# Side-chain swaps in a minibinder against F-box/WD repeat-containing protein 4

The target is F-box/WD repeat-containing protein 4.

Target sequence: MASVPVKERVKVSQNWRLGRCREGILLKWRCSQMPWMQLEGDSLYISQANFILAYQFRPDGASLNRRPLGVFAGHDEDVCHFVLANSHIISAGGDGKIGVHKIHSTFTVKYSAHEQEVNCVDCKGGIIVSGSRDRTAKVWPLASGRLGQCLHTIQTEDRVWSIAISPLLRIRAD

Starting binder: MIEFYSDIDKSGSFKEQLEQYVDNQNAAHDKATELAKKIFSEEDLADFERAVAERKREAKEMADQKLAEYEANNN

This is the structural model for those sequences.
Amino acid sequence: MASVPVKERVKVSQNWRLGRCREGILLKWRCSQMPWMQLEGDSLYISQANFILAYQFRPDGASLNRRPLGVFAGHDEDVCHFVLANSHIISAGGDGKIGVHKIHSTFTVKYSAHEQEVNCVDCKGGIIVSGSRDRTAKVWPLASGRLGQCLHTIQTEDRVWSIAISPLLRIRAD
Amino acid sequence: MIEFYSDIDKSGSFKEQLEQYVDNQNAAHDKATELAKKIFSEEDLADFERAVAERKREAKEMADQKLAEYEANNN
């Protein structure tokens, strides 16, 4: 039986301070999976399957340029989560790997991070943290010469579904 | 830089490592394109494919530049 198309809607919200709000459909995709999305400035980053797309909003703020600004590929399985930090995309893959993509460059690396899927990542203060189905959280550097060099492994009681670095660079894994 | 964090056979020459990096990048984008065919309309797929082509061109250009810099430094 063929899969049922699923319409995805992205609600674009204008600045509340000015009392402006606009709703519309930005993208219509056939998708079997829930995408992860991040906004940065006038750009929308959205995951699909094993890749991430960047789109630029048109000047009207209500629609996207149809040609993506960038395509960020590399994972062998679905992208579970990603964050944007320091002009990089840090992606967590179901392939147990972390992807690091420099947004304004062709630089990209993918490294083995966990024994099972990586469910979540965060990046702050030059540090990447990741959480996995393998019941660990791990700490990695963002520095280009040190990518993939695990700094610390935290054993957890259960699978890690979310992770965050506090403003004081403390790590919380749930 | 690219040689440390990619699935690259580091026993080869610098040129061979750059070629492998580009090949790996292109293969990843080709895999993404096959999945995109299941997701996008004809119009959106065409725009996606153009973005992929630009990424491939940029990767090749960067590799060529890196190789030229390497060879100049090893004269």
């Amino acid at each position: 039986m063929a899969s049922v198309p699923v319409k995805e809607r992205v609600k674009v919200s204008q600045n509340w301070r000015l009392g402006r709000c606009r709703e519309g459909i930005l993208l219509k995709w056939r998708c079997s999976q829930m995408p992860w999305m991040q906004l940065e400035g006038d750009s929308l980053y959205i995951s699909q399957a094993n890749f991430i797309l960047a789109y630029q909003f048109r000047p009207d703020g209500a629609s996207l340029n149809r040609r993506p600004l960038g395509v960020f590929a590399g994972h062998d399985e679905d992208v579970c989560h990603f964050v944007l930090a320091n002009s990089h995309i840090i992606s967590a893959g179901g392939d147990g790997k972390i992807g690091v993509h420099k947004i304004h460059s062709t630089f990209t690396v993918k490294y083995s991070a966990h024994e099972q899927e990586v469910n979540c990542v965060d990046c702050k203060g030059g540090i990447i943290v990741s959480g996995s189905r393998d019941r660990t959280a791990k700490v990695w550097p963002l520095a280009s010469g040190r990518l993939g060099q695990c700094l610390h492994t935290i054993q957890t009681e259960d699978r890690v579904w979310s992770i965050a670095i506090s403003p004081l660079l403390r790590i919380r894994a749930d | 830089m690219i040689e440390f964090y990619s699935d690259i056979d580091k026993s080869g020459s610098f040129k061979e490592q750059l070629e492998q990096y580009v090949d790996n990048q292109n293969a990843a984008h080709d895999k993404a394109t096959e999945l995109a065919k299941k997701i996008f309309s004809e119009e959106d797929l065409a725009d996606f494919e153009r973005a992929v082509a630009e990424r491939k061109r940029e990767a090749k250009e960067m590799a060529d530049q890196k190789l030229a810099e390497y060879e100049a430094n090893n004269n």

Nothing here has been measured: the structures and all effects on binding are computed predictions.

1. What does R55->H, in the binder's second helix, do to the starting design? The swap is predicted to be deleterious. Arginine hydrogen-bonds to the backbone of target V71 and S105, and the shorter histidine probably cannot reach as far. This is an inference, since the variant cannot be placed reliably on the target. The starting design remains the parent.

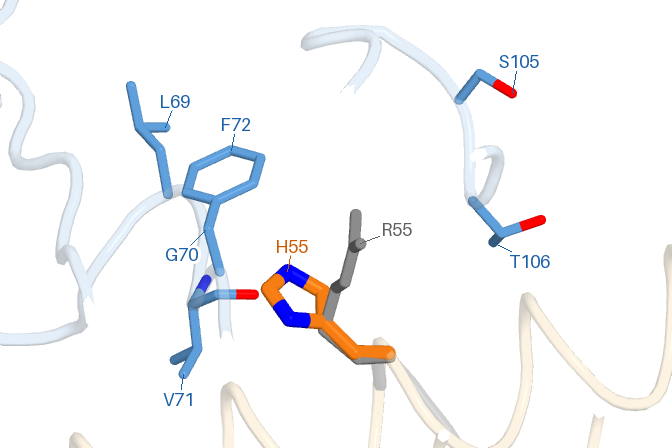
R55->H is overlaid on the parent's pose, with the old side chain in gray, the new one in orange and target residues, including V71 and S105, in blue. The close-ups each come from a single predicted structure, whose polar contacts are dashed; the text goes by what most predictions agree on, which may be fewer bonds.

2. How does Y21->I, in the binder's first helix, fare? It ranks worse than the parent. Tyrosine hydrogen-bonds to the backbone of target T108, whereas isoleucine's side chain has no polar group. Losing that bond is a plausible cause, though the variant's pose is uncertain.

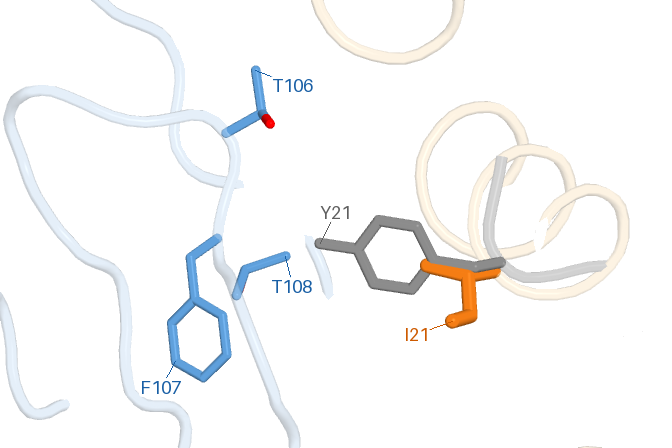
Y21->I is laid onto the parent's pose beside target T106, F107 and T108.

3. What about Y21->T at the same position? The predicted effect is negative, and again no dependable pose emerges. Threonine has a hydroxyl but holds it much closer to the helix. Both swaps suggest that tyrosine's reach toward target T108, and perhaps its ring, matters. Y21 stays.

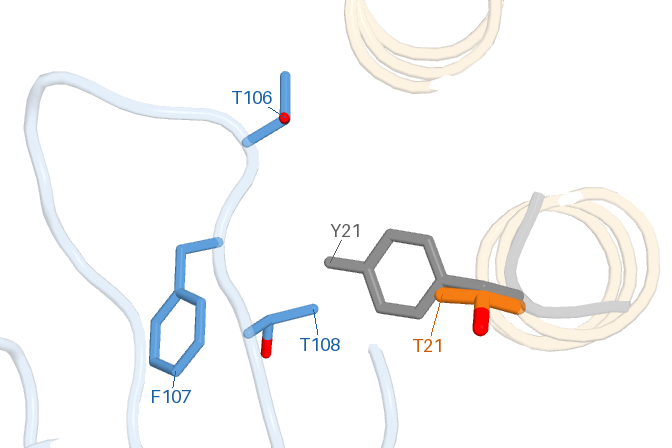
Y21->T is superimposed on the parent's pose near target T106, F107 and T108.

4. What follows from H29->S in the first helix? It is expected to hurt, so the parent is unchanged. Histidine rests against target V71 and A73, a surface that serine is probably too small to cover. The modelled complex is too uncertain to show what serine does instead.

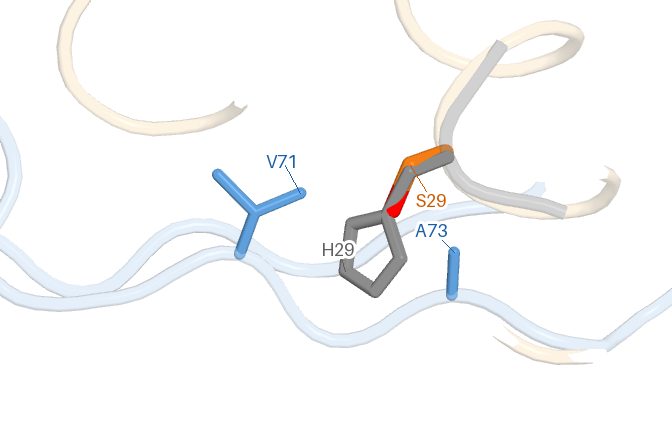
H29->S is shown with target V71 and A73.

5. How does R50->E, in the second helix, compare with the parent? This variant ranks better and becomes the new parent. The binder's arginine lies against target R67, bringing positive charges together. Glutamate keeps the packing without that repulsion, which likely explains the gain. Elsewhere, binder Q25 gains a hydrogen bond to the backbone of target T106, and binder F40 loses contact with target L53.

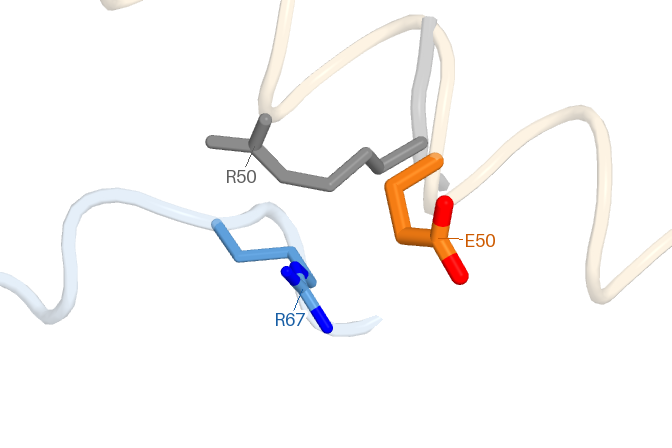
R50->E appears beside target R67.

6. What is the effect of Q25->F in the first helix? It is predicted to be beneficial and is carried forward. Glutamine hydrogen-bonds to the backbone of target T106 and touches T108, while phenylalanine lies against both threonines. Covering their nonpolar parts with a ring seems to outweigh losing that bond, along with one from binder H29 to the backbone of target V71.

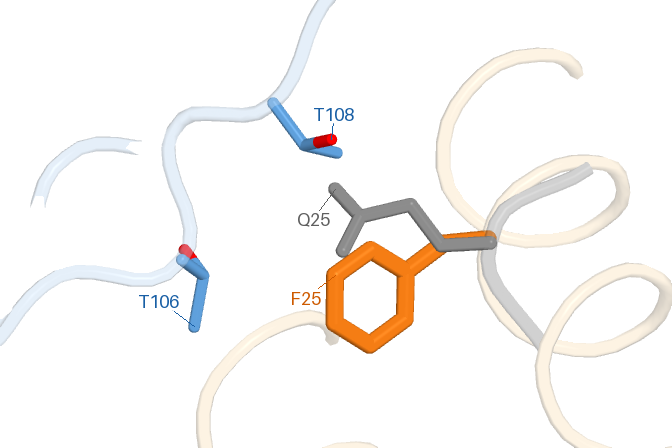
Q25->F is drawn with target T106 and T108.

7. Where does E58->K, a charge reversal in the second helix, rank? It comes out about level with the parent and is not kept. Either side chain only grazes target T106, so its charge probably matters little. Added packing between binder R55 and target V71 brings no evident advantage.

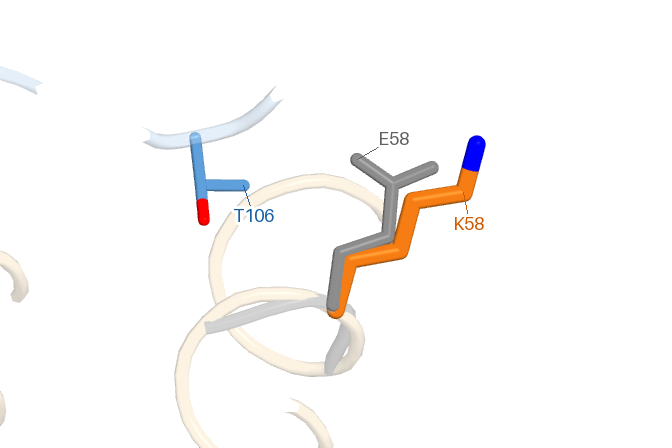
E58->K is shown near target T106.

8. What happens with F25->E in the first helix? The predicted effect is strongly negative, and F25 stays. Glutamate forms a salt bridge with target K110 but gives up the ring's contacts with target T106 and T108. Binder A36 also parts from target F51, and binder R55 loses its hydrogen bond to the backbone of target V71. A new charge pair apparently cannot repay these losses.

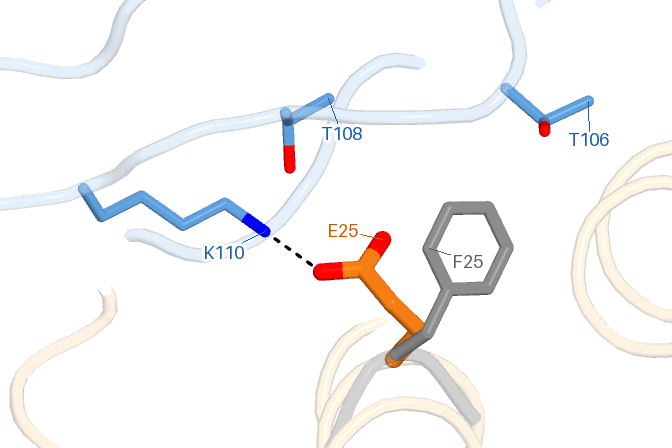
F25->E appears among target T106, T108 and K110.

9. How does I39->Y, at the end of the first helix, fare? It ranks worse and is dropped. Isoleucine sits against target W29 and F51, and its backbone hydrogen-bonds to that of target R30. Tyrosine instead touches target W29, R30 and C31, without that bond. Binder F25, L35 and A36 lose contact with target T108, N50 and F51 respectively, suggesting that the larger ring displaces the helix.

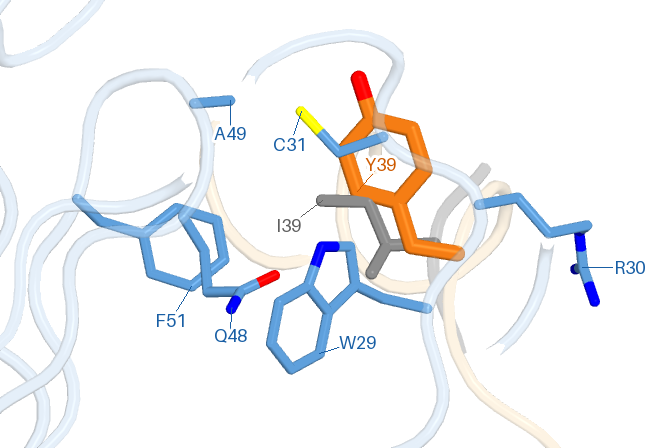
I39->Y is shown with target residues including W29, R30, C31 and F51.

10. What does L35->R do in the first helix? It is expected to help greatly, and the variant becomes the parent. Leucine contacts target A49 and N50. Arginine keeps the A49 contact and adds a salt bridge to target D78. Its long chain and charged tip allow both packing and charge pairing, the likely source of the gain, even though binder I39 and F40 lose their backbone hydrogen bonds to target R30.

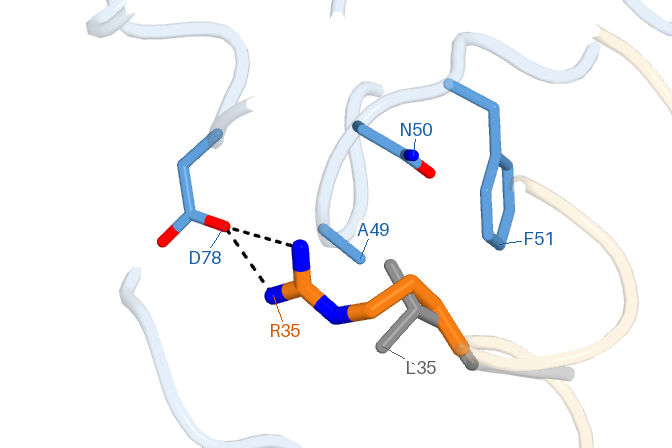
L35->R is drawn with target A49, N50, F51 and D78.

11. What comes of A59->N in the second helix? The swap is predicted to be neutral, so alanine stays. Both residues pack against target T106. Asparagine also hydrogen-bonds to it, and binder R55 gains contact with it too. The new bond may merely replace those the polar groups would otherwise make with water.

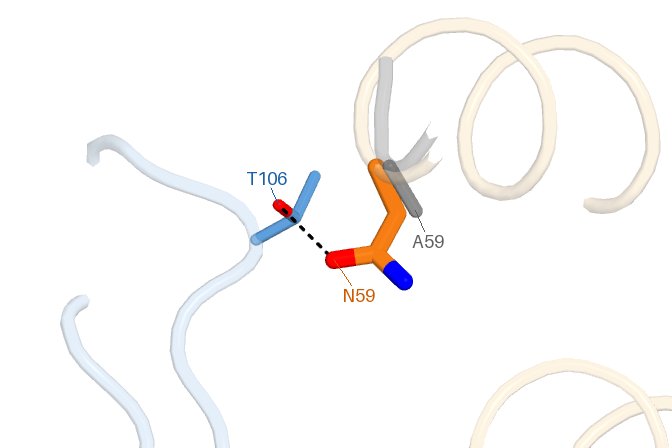
A59->N appears next to target T106.

12. How does S6->E, in the binder's N-terminal loop, compare? It ranks about the same and is not adopted. Serine hydrogen-bonds to the backbone of target K110. Glutamate bonds to that backbone through its own, lies against target Y111, and hydrogen-bonds to the backbone and side chain of target S112. These richer contacts do not explain the unchanged ranking.

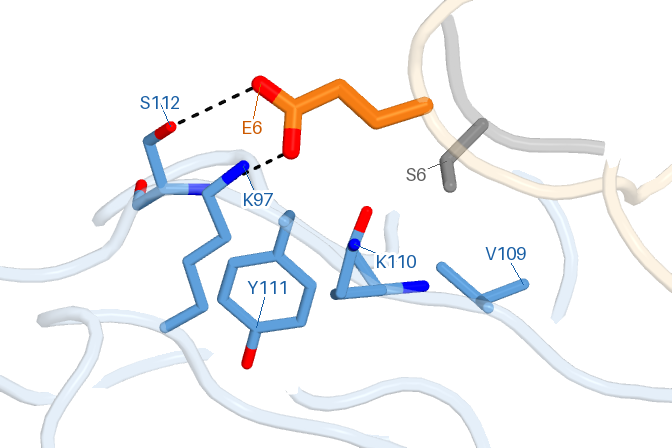
S6->E is shown with target residues including K110, Y111 and S112.

13. What is the outcome of I39->W at the end of the first helix? It is predicted to be deleterious, and isoleucine is retained. In this parent, isoleucine only brushes target W29, R30, Q48, A49 and F51, whereas tryptophan presses against W29 and R30. Together with the tyrosine variant, this suggests that a bulky aromatic fits poorly here even when it makes contact.

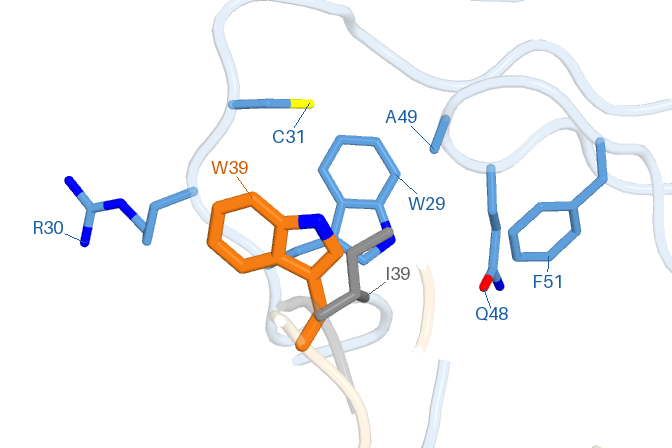
I39->W appears among target W29, R30, C31, Q48, A49 and F51.

14. What does M62->T do in the second helix? It is expected neither to help nor to hurt, and the parent stands. Methionine and threonine each make only glancing contact with target T106, so the position probably contributes little to the interface.

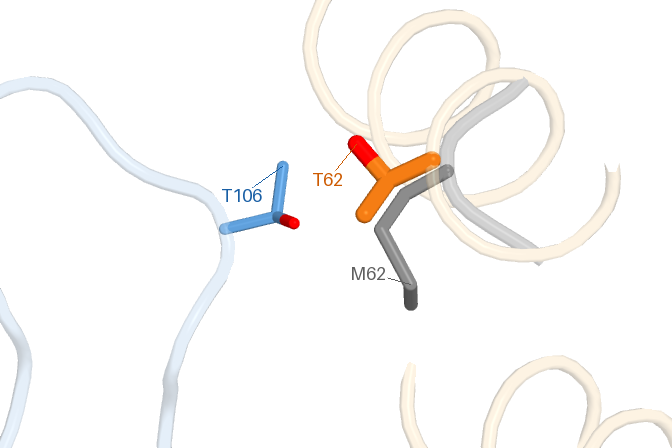
M62->T is drawn near target T106.

15. How does E50->L, in the second helix, fare? The predicted effect is neutral, and glutamate stays. In this parent, glutamate both lies against target R67 and forms a salt bridge with it, while leucine keeps only the packing. The earlier gain at this position therefore probably owes more to removing repulsion than to supplying a negative charge.

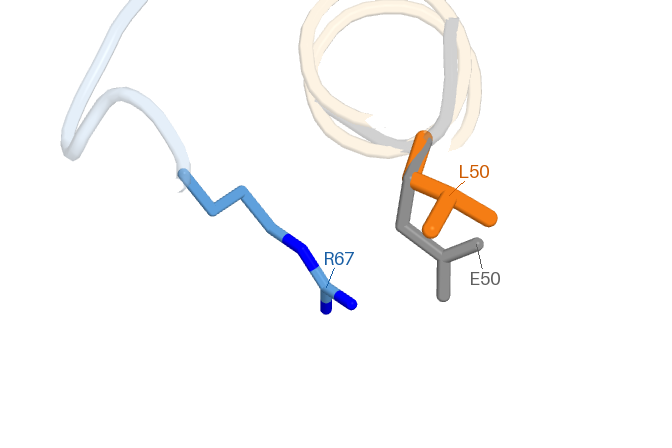
E50->L is shown beside target R67.

The best design overall is variant 10, which combines Q25->F, L35->R and R50->E. It ranks far better than the start, and its interface is predicted with confidence.

Final binder: MIEFYSDIDKSGSFKEQLEQYVDNFNAAHDKATERAKKIFSEEDLADFEEAVAERKREAKEMADQKLAEYEANNN

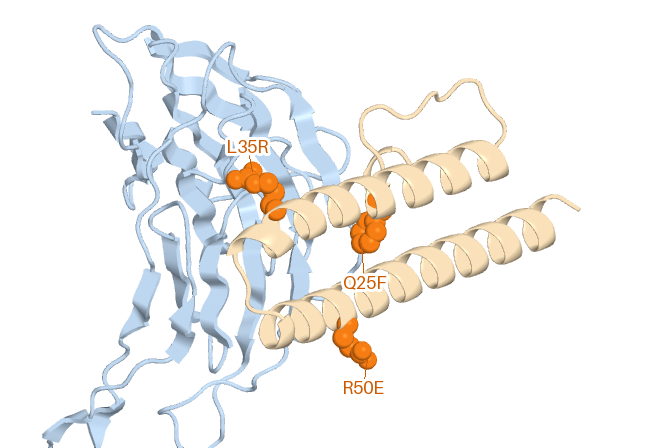
The final complex shows the target in pale blue and the binder in pale orange, with side chains that differ from the start as orange spheres.

What does this target want from a binder? The predictions favor nonpolar packing combined with compatible charges. On the first helix, they favor phenylalanine at 25 against target T106, and arginine at 35 to reach target D78. Tyrosine at 21, bonded to the backbone of target T106 in the final model, and histidine at 29, against target A73, both outrank the smaller residues tried. On the second helix, they favor arginine at 55 for bonding to the backbone of target V71 and S105, and an acidic or uncharged residue, such as glutamate or leucine, at 50 beside target R67.

Several untested positions also carry the modelled interface. Binder A32, A36, F40, F48, A51 and V52 cover the nonpolar surface formed by target W29, F51, L53, P68 and V71. Binder K31 pairs with target D76, and binder E43 and D47 pair with target R66.

The predictions argue against a positive charge at binder position 50, glutamate at 25, large aromatics at 39, and shorter side chains at 21, 29 and 55. They are indifferent to the swaps tried at 6, 58, 59 and 62, so an added contact alone is no reason to expect tighter binding.